# Mutations in a minibinder against a DUF1488 domain-containing protein

The target was a DUF1488 domain-containing protein from Rhizobacter sp. Root1221.

Target sequence: MRQLRRHPSPQPGRSARLFTRSLAMTTPFPAFFHPDSKAVRFSVLIDDQPVGASITQSTLHYRFRPTSVNEDPLETYTANAKQIEDAVRRRVAEGSLEPVMVREFDLRQGV

Starting binder sequence: SLEEAARRIARKVLELIDSPELTKKEIRRKLREAIDEMEREVLKEVPESERERVREDAEEGFGRAEWIIDMGRAKRARGEEVDLRDYGLNPD

Modelled complex:
Amino acid sequence: MRQLRRHPSPQPGRSARLFTRSLAMTTPFPAFFHPDSKAVRFSVLIDDQPVGASITQSTLHYRFRPTSVNEDPLETYTANAKQIEDAVRRRVAEGSLEPVMVREFDLRQGV
Amino acid sequence: SLEEAARRIARKVLELIDSPELTKKEIRRKLREAIDEMEREVLKEVPESERERVREDAEEGFGRAEWIIDMGRAKRARGEEVDLRDYGLNPD
Repeated sequence: MRQLRRHPSPQPGRSARLFTRSLAMTTPFPAFFHPDSKAVRFSVLIDDQPVGASITQSTLHYRFRPTSVNEDPLETYTANAKQIEDAVRRRVAEGSLEPVMVREFDLRQGV
Repeated sequence: SLEEAARRIARKVLELIDSPELTKKEIRRKLREAIDEMEREVLKEVPESERERVREDAEEGFGRAEWIIDMGRAKRARGEEVDLRDYGLNPD
């Protein structure tokens, strides 16, 4: 059973229509560059639960540094963290589950 | 079909989570093979103009699956259950 009974969840029923999400992560973590995936990994607190997310170096470049060379993706993330984390919140509100892989489309405003 | 391909990816993820003897390099290799196969199936059904997007989706899928495998293996090491539906994957 992946559910924790101490959570103030409204109903831990057995209905297929109701699904109490089990937490995959227990603590928030600072953003860091993950070399194997060429992405910045970070966490977003949503309803007091950390949600793992990432954004690739390529997406950071195309969206925020399109004319730069040798830019640091972690610095690019940090400079734009509010917009990126807001995109994660929207993805989660739409039903996305962690880890949320942020796409360039997710960063468009005014949609 | 794409649904069958998605189920194959989910089954591969579960297999790799339950293979504690594999090194990270072996996990990445096996995952790459599964993702490349799914990419080839998707490429059969899209026009030329969408091929770059399909390749980007495959790279995203690889990074996501690798992270899910890392978390699942950590859970198994702690004696915890792993339900891939928590990550939107369905091996059934």

None of these binders was made or assayed, and all structures and outcomes are computed predictions.

## I68T/K75N/D83Y

Predicted binding was much weaker for I68T/K75N/D83Y than for the starting binder, which remained the working design. In the binder's third helix, Ile68 had rested against target Pro99 and Lys75 had grazed target residues 22–24, while loop residue Asp83 had no stable contact. The variant could not be placed reliably. The smaller, polar threonine may have covered the proline poorly, although its effect was not isolated.

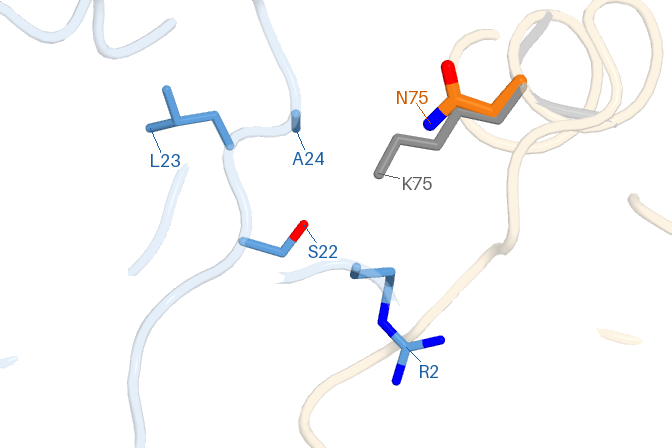
K75N overlaid on the earlier pose, with the old side chain gray, the new one orange and target Arg2, Ser22, Leu23 and Ala24 blue. Each close-up shows one of several predicted models, with close polar atoms joined by dashes; the text counts only contacts that most of the models share.

## K24D/R64M

K24D/R64M also made predicted binding far weaker. Binder Arg64, in helix 3, had hydrogen-bonded to the target backbone at Leu97, Glu98 and Pro99 while lying against Pro99 and Met101. A methionine side chain cannot donate those bonds, and K24D put an acid near target Asp36. Either could explain why no dependable complex emerged.

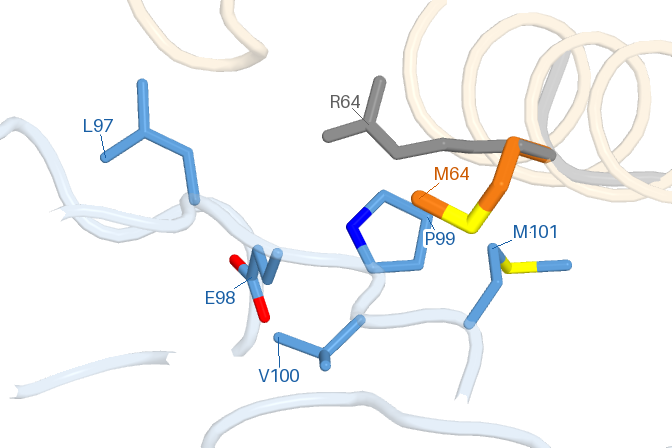
R64M superimposed on the earlier pose, beside target Leu97 through Met101.

## R64M/D86N

With R64M/D86N, predicted binding was again much weaker, and the binder's placement was uncertain. Its loop residue Asp86 had only brushed target Arg21, Ser22 and Leu97. Because this variant and the previous one shared R64M, loss of the arginine's hydrogen bonds was the likeliest common cause.

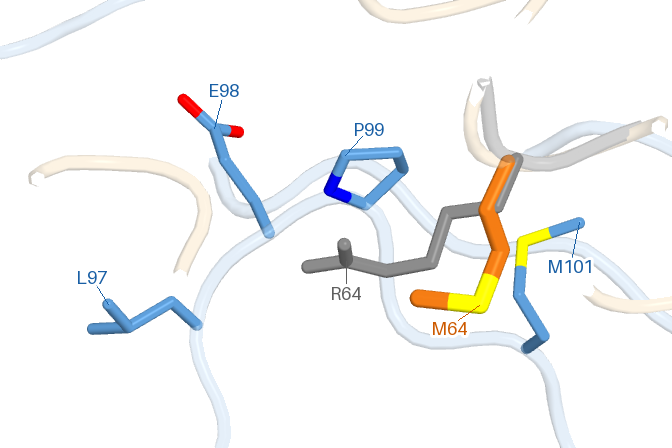
R64M on the earlier pose, with target Leu97, Glu98, Pro99 and Met101.

## K24P/W67M/N90E

K24P/W67M/N90E gave much stronger predicted binding and became the working design. In helix 3, Met67 kept the tryptophan's contacts with target Arg41, Gly52, Ala53 and Pro99, but not Phe29. The binder shifted, bringing its Met71 against target Glu98 and loosening its Glu60 from target Met101. Binder Pro24 still only skimmed target Asp36, and position 90 remained without a partner. Flexible methionine may have let the helix settle better, but the gain could not be assigned to one mutation.

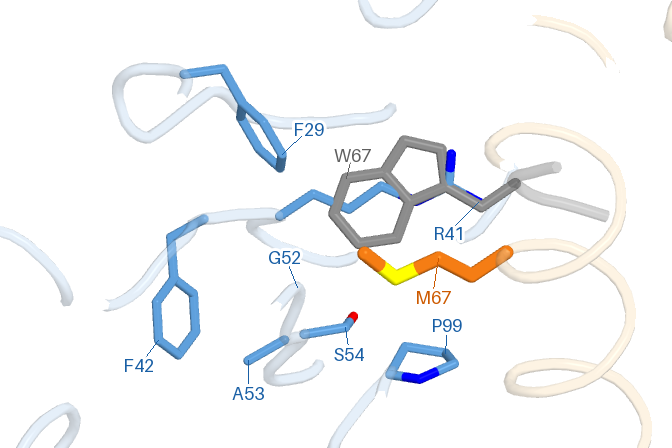
W67M among target Phe29, Arg41, Gly52, Ala53 and Pro99.

## P24S/D70L/G79N

Against this new working design, P24S/D70L/G79N showed far weaker predicted binding, with no reliable pose. Binder Asp70, in helix 3, had formed a salt bridge with target Arg41, which leucine cannot replace. That loss seemed the most direct explanation, since binder Pro24 and Gly79 had made little or no contact.

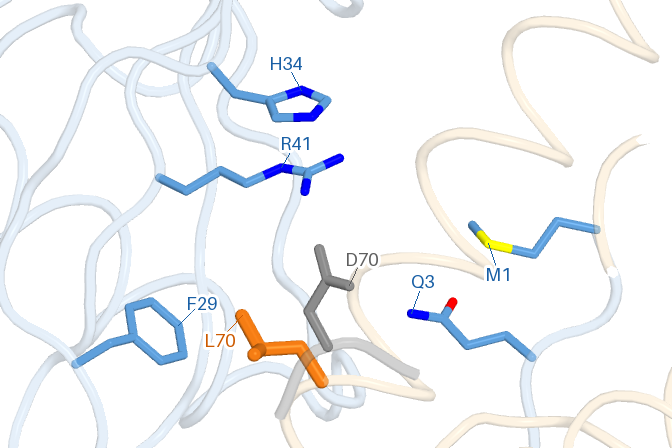
D70L with target Phe29, His34 and Arg41.

## E66F/K75A

Predicted binding weakened sharply with E66F/K75A. On helix 3, Glu66 had lain at the edge of target His34, Asp36, Ser37 and Arg41, and Lys75 had leaned on target Met25. The complex became uncertain, perhaps because phenylalanine suited that polar patch poorly or alanine was too short to reach the methionine.

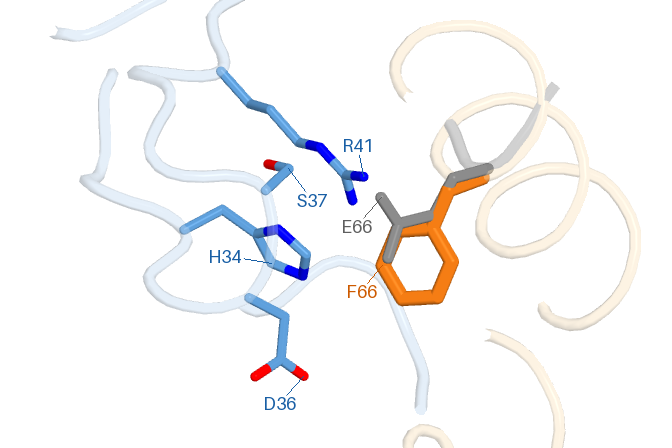
E66F overlaid on the earlier pose, near target His34, Asp36, Ser37 and Arg41.

## R28V/E66Q/G88D

The R28V/E66Q/G88D variant was predicted to bind much more weakly. In a shifted pose, Val28 in helix 2 lost the arginine's contact with target Asp36. Binder Gln66 kept the same marginal contacts, and Asp88 pressed against target Leu97, which glycine had scarcely reached. Removing a positive charge near an acid and setting an acid against leucine were both plausible costs.

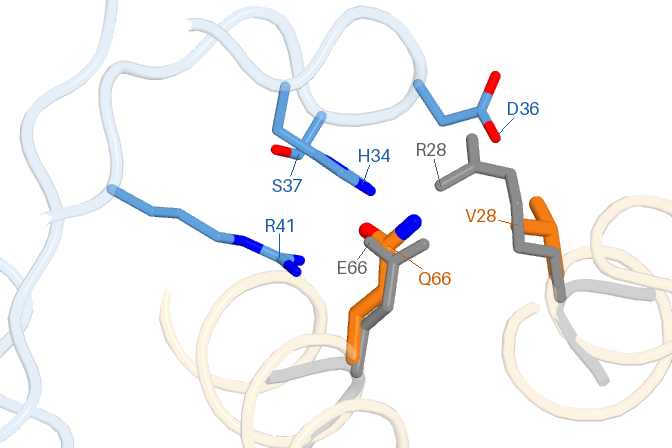
E66Q and R28V with target His34, Asp36, Ser37 and Arg41.

## G79E/Y87F

G79E/Y87F left predicted binding far weaker and the pose unresolved. In the binder's loop, Tyr87 had lain against target Glu98, whereas Gly79 had no lasting contact. Losing either the tyrosine's hydroxyl or the glycine's backbone freedom could have mattered.

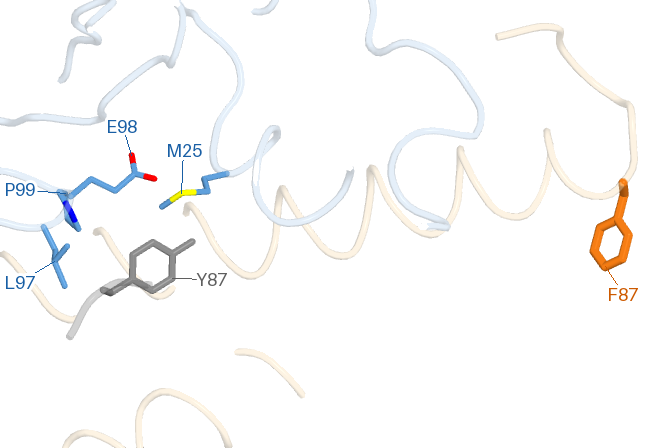
Y87F on the earlier pose, beside target Met25, Leu97, Glu98 and Pro99.

## E66R/K75L

Much weaker predicted binding followed E66R/K75L. Arginine at binder position 66 might have complemented nearby target Asp36, and leucine might have preserved the lysine's packing against target Met25, yet no convincing complex formed. The earlier contacts did not explain this result.

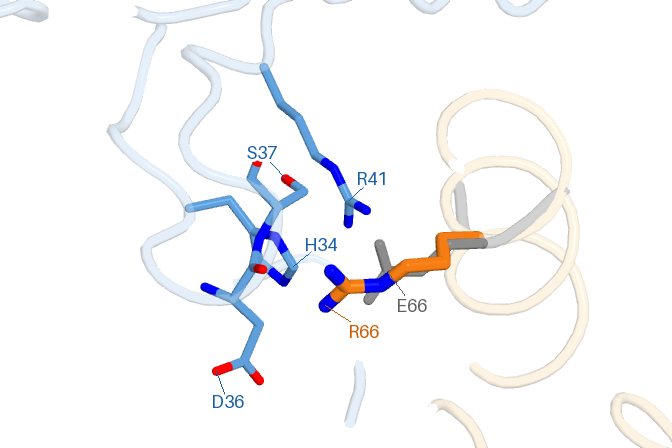
E66R superimposed on the earlier pose, with target His34, Asp36, Ser37 and Arg41.

## E60L/R64L/R78H

For E60L/R64L/R78H, predicted binding was far weaker, without a well-defined pose. On helix 3, Glu60 had lightly touched target Met101 and Arg103, and Arg78 had skirted target Ala24, Met25 and Thr27. The larger loss was probably binder Arg64, since leucine could not reproduce its hydrogen bonds to the target loop.

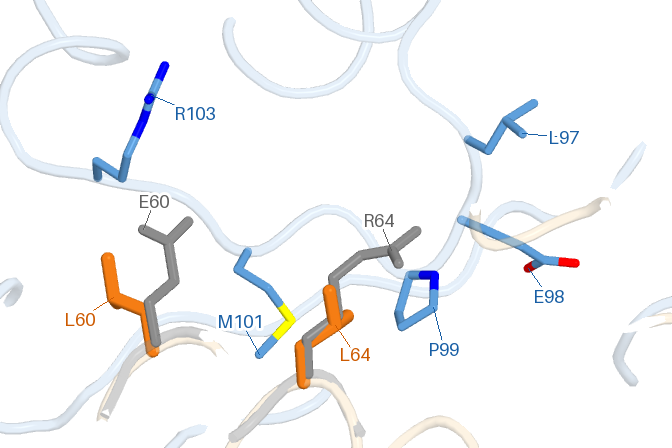
R64L and E60L on the earlier pose, with target Leu97, Glu98, Pro99, Met101 and Arg103.

## M67L/R78K/E80W

M67L/R78K/E80W greatly weakened predicted binding, and the variant found no settled position. Binder Met67 had fitted against target Arg41, Gly52, Ala53 and Pro99, while binder Arg78 and Glu80 had been peripheral, near target Ala24. Branched leucine may have fitted less well, or the bulky tryptophan may have disturbed the binder's loop.

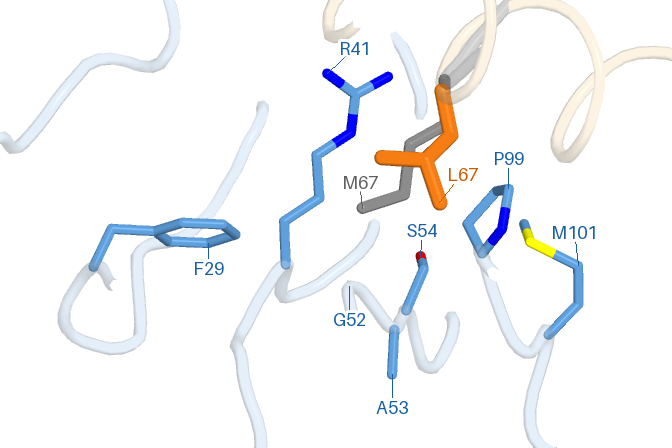
M67L overlaid on the earlier pose, among target Arg41, Gly52, Ala53 and Pro99.

## A6K/G63D

Predicted binding was stronger with A6K/G63D, and both mutations entered the working design. Position 6, in helix 1, had no steady target contact before or after. In helix 3, Asp63 retained the glycine's glancing contact with target Met101 and added one with Ser37 as the pose moved. Such slight contacts did not readily account for the gain.

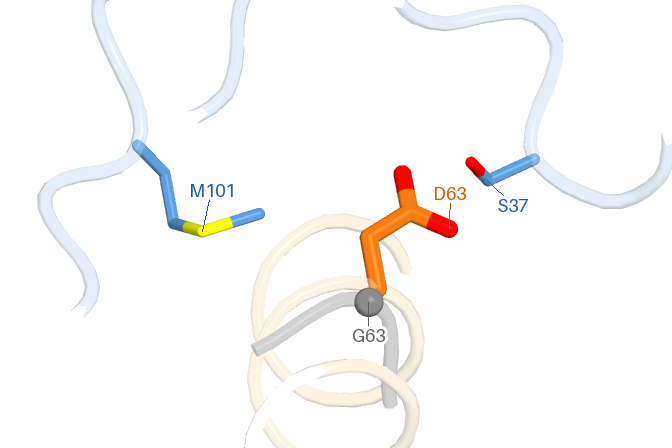
G63D with target Ser37 and Met101.

## R64I/E81Q

Relative to the updated working design, R64I/E81Q had weaker predicted binding. Binder Ile64 still met target Met101 but lost the arginine's hydrogen bonds and its packing against target Pro99. The binder moved, and its Met71 left target Glu98. As binder position 81 made no stable contact, the result suggested that hydrophobic packing alone could not replace the arginine.

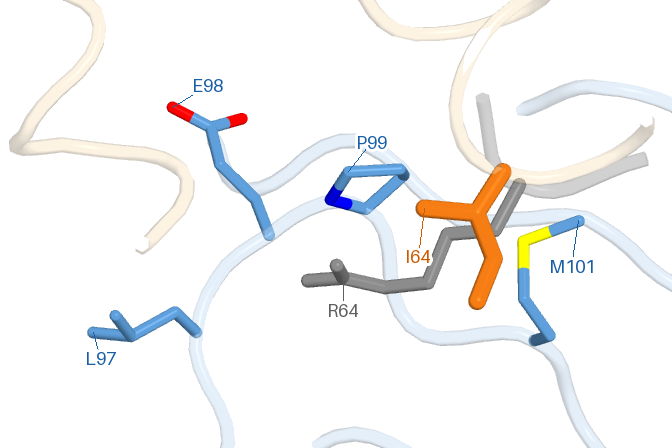
R64I beside target Leu97, Glu98, Pro99 and Met101.

## M67D/R85T

M67D/R85T produced far weaker predicted binding and no trustworthy pose. Binder Arg85 had only grazed target Leu97. Despite the nearby target Arg41, a short, charged aspartate at binder position 67 probably could not replace methionine's packing over target Gly52, Ala53 and Pro99.

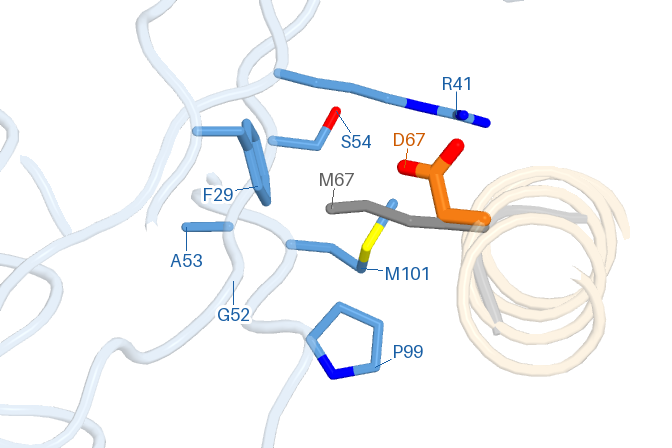
M67D on the earlier pose, among target Arg41, Gly52, Ala53 and Pro99.

## E80G/Y87R

With E80G/Y87R, predicted binding became much weaker and the placement unclear. Arginine removed the aromatic ring that binder Tyr87 had laid against target Glu98, and its complementary charge apparently did not compensate. Binder Glu80 had scarcely met target Ser22, although glycine there may have loosened the loop.

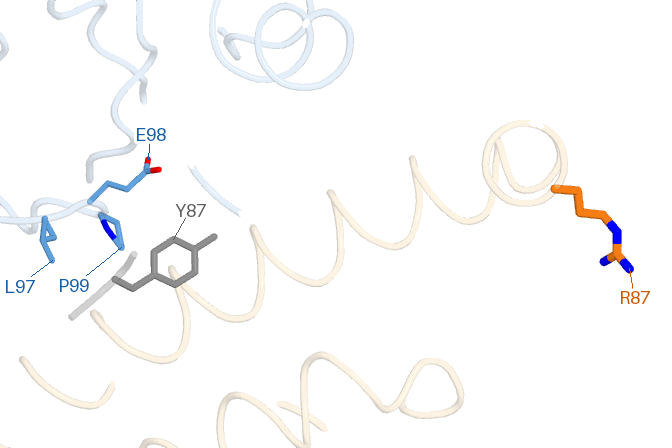
Y87R overlaid on the earlier pose, near target Leu97, Glu98 and Pro99.

## K75V/E80L

K75V/E80L was predicted to bind far more weakly. Binder Lys75 had no steady partner in the working design, whereas Val75 reached target Met25. Binder Leu80 settled against target Ala24, and binder Glu66 moved away from the like charge of target Asp36. These seemingly favorable changes, which came with a shift in pose, left the outcome unexplained.

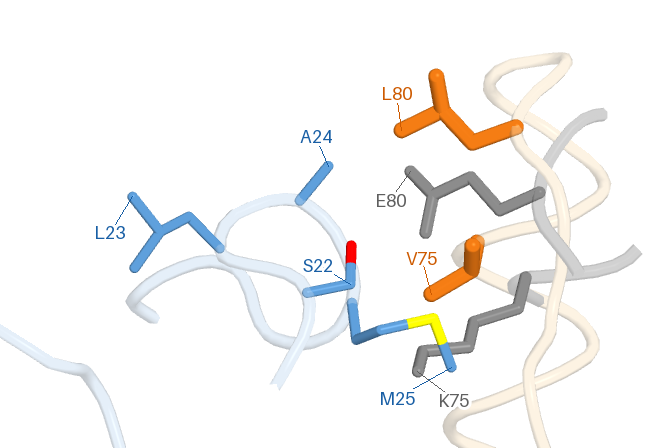
E80L and K75V with target Ser22 through Met25.

## R64E/D70E

R64E/D70E weakened predicted binding. Binder Glu70 preserved the salt bridge to target Arg41. Binder Glu64 stayed against target Met101 and paired with target Arg5, but lost the backbone hydrogen bonds. In the altered pose, binder Lys6 bonded to the backbone of target Gln3, binder Ile9 and Met38 met target Leu4, and binder Glu66 left target Asp36. These changes apparently did not offset the missing arginine.

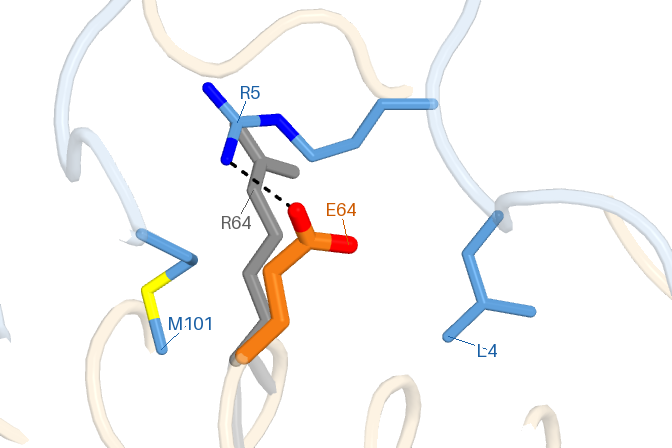
R64E with target Leu4, Arg5 and Met101, the old binder overlaid on the new pose.

## M67Y/M71L/D83Q

Predicted binding was essentially unchanged by M67Y/M71L/D83Q, which was not carried forward. Binder Tyr67 kept the methionine's contacts, added target Ser54 and hydrogen-bonded to the target backbone at Phe42 and Ala53. Binder Leu71 held target Pro99 but lost Glu98, and position 83 still had no partner. The gains and losses may have cancelled.

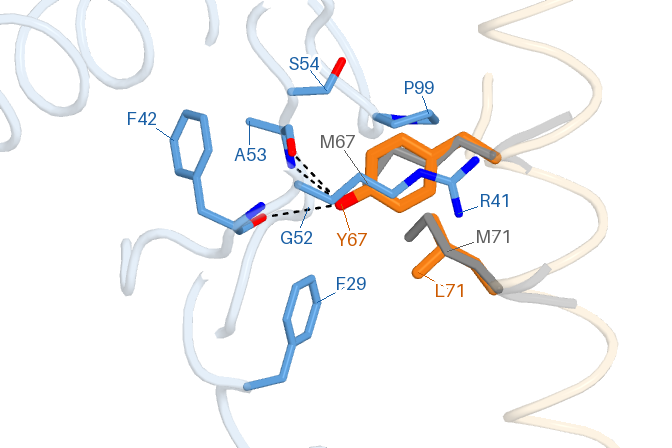
M67Y and M71L with target Arg41, Phe42, Gly52, Ala53, Ser54 and Pro99.

## D86A/Y87F

D86A/Y87F left predicted binding about the same, and the working design was retained. Binder Ala86 exchanged the aspartate's salt bridges with target Arg2 and Arg5 for contact with target Met25, which binder Lys75 also reached as the pose shifted. Binder Phe87 kept target Glu98 and added Met25 and Pro99. New packing may have balanced the lost charge pairs. The tyrosine's hydroxyl appeared dispensable here, casting some suspicion on G79E in the earlier G79E/Y87F variant.

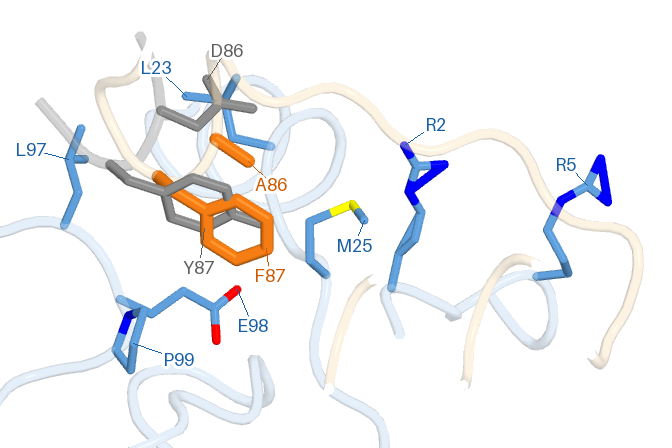
D86A and Y87F with target Arg2, Arg5, Met25, Glu98 and Pro99.

## K24P/W67M/N90E with A6K/G63D

The best design overall carried A6K/K24P/G63D/W67M/N90E. Its predicted binding was much stronger than that of the starting binder, and its interface was modelled with confidence.

Final binder sequence: SLEEAKRRIARKVLELIDSPELTPKEIRRKLREAIDEMEREVLKEVPESERERVREDAEEGFDRAEMIIDMGRAKRARGEEVDLRDYGLEPD

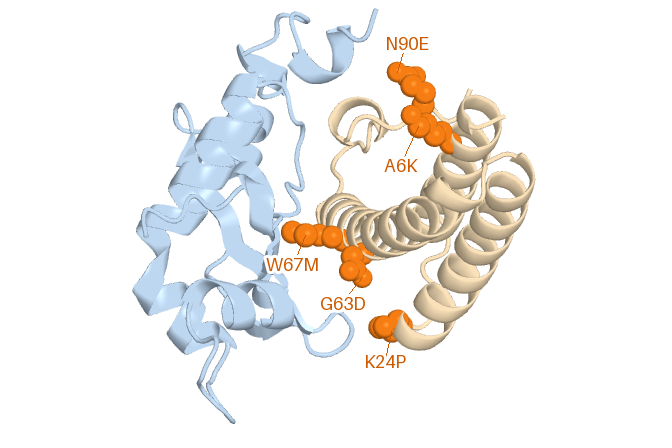
The final complex, with the target pale blue, the binder pale orange and side chains differing from the start as orange spheres.

The predictions favored a binder whose third helix engaged the target loop around Pro99 and the neighboring strands. Binder position 64 called for arginine, donating hydrogen bonds to the backbone of target Leu97, Glu98 and Pro99. Every variant replacing it had weaker predicted binding, although none changed it alone. Position 67 suited methionine over target Gly52 and Ala53, with tyrosine tolerated alongside M71L/D83Q. Hydrophobic residues at binder positions 68 and 71 covered target Pro99, and an aromatic ring at 87 lay against target Glu98.

Around this core, the models favored an acid at binder position 70 for target Arg41 and arginine at 28 for target Asp36, whereas the salt bridges of binder Asp86 appeared replaceable. With the caution that mutations always came in groups, the predictions argued against leucine or aspartate at 67, threonine at 68, leucine at 70 and arginine at 87. They also gave no support to replacing binder Glu66 or Lys75, even where that promised better charge pairing or more hydrophobic contact.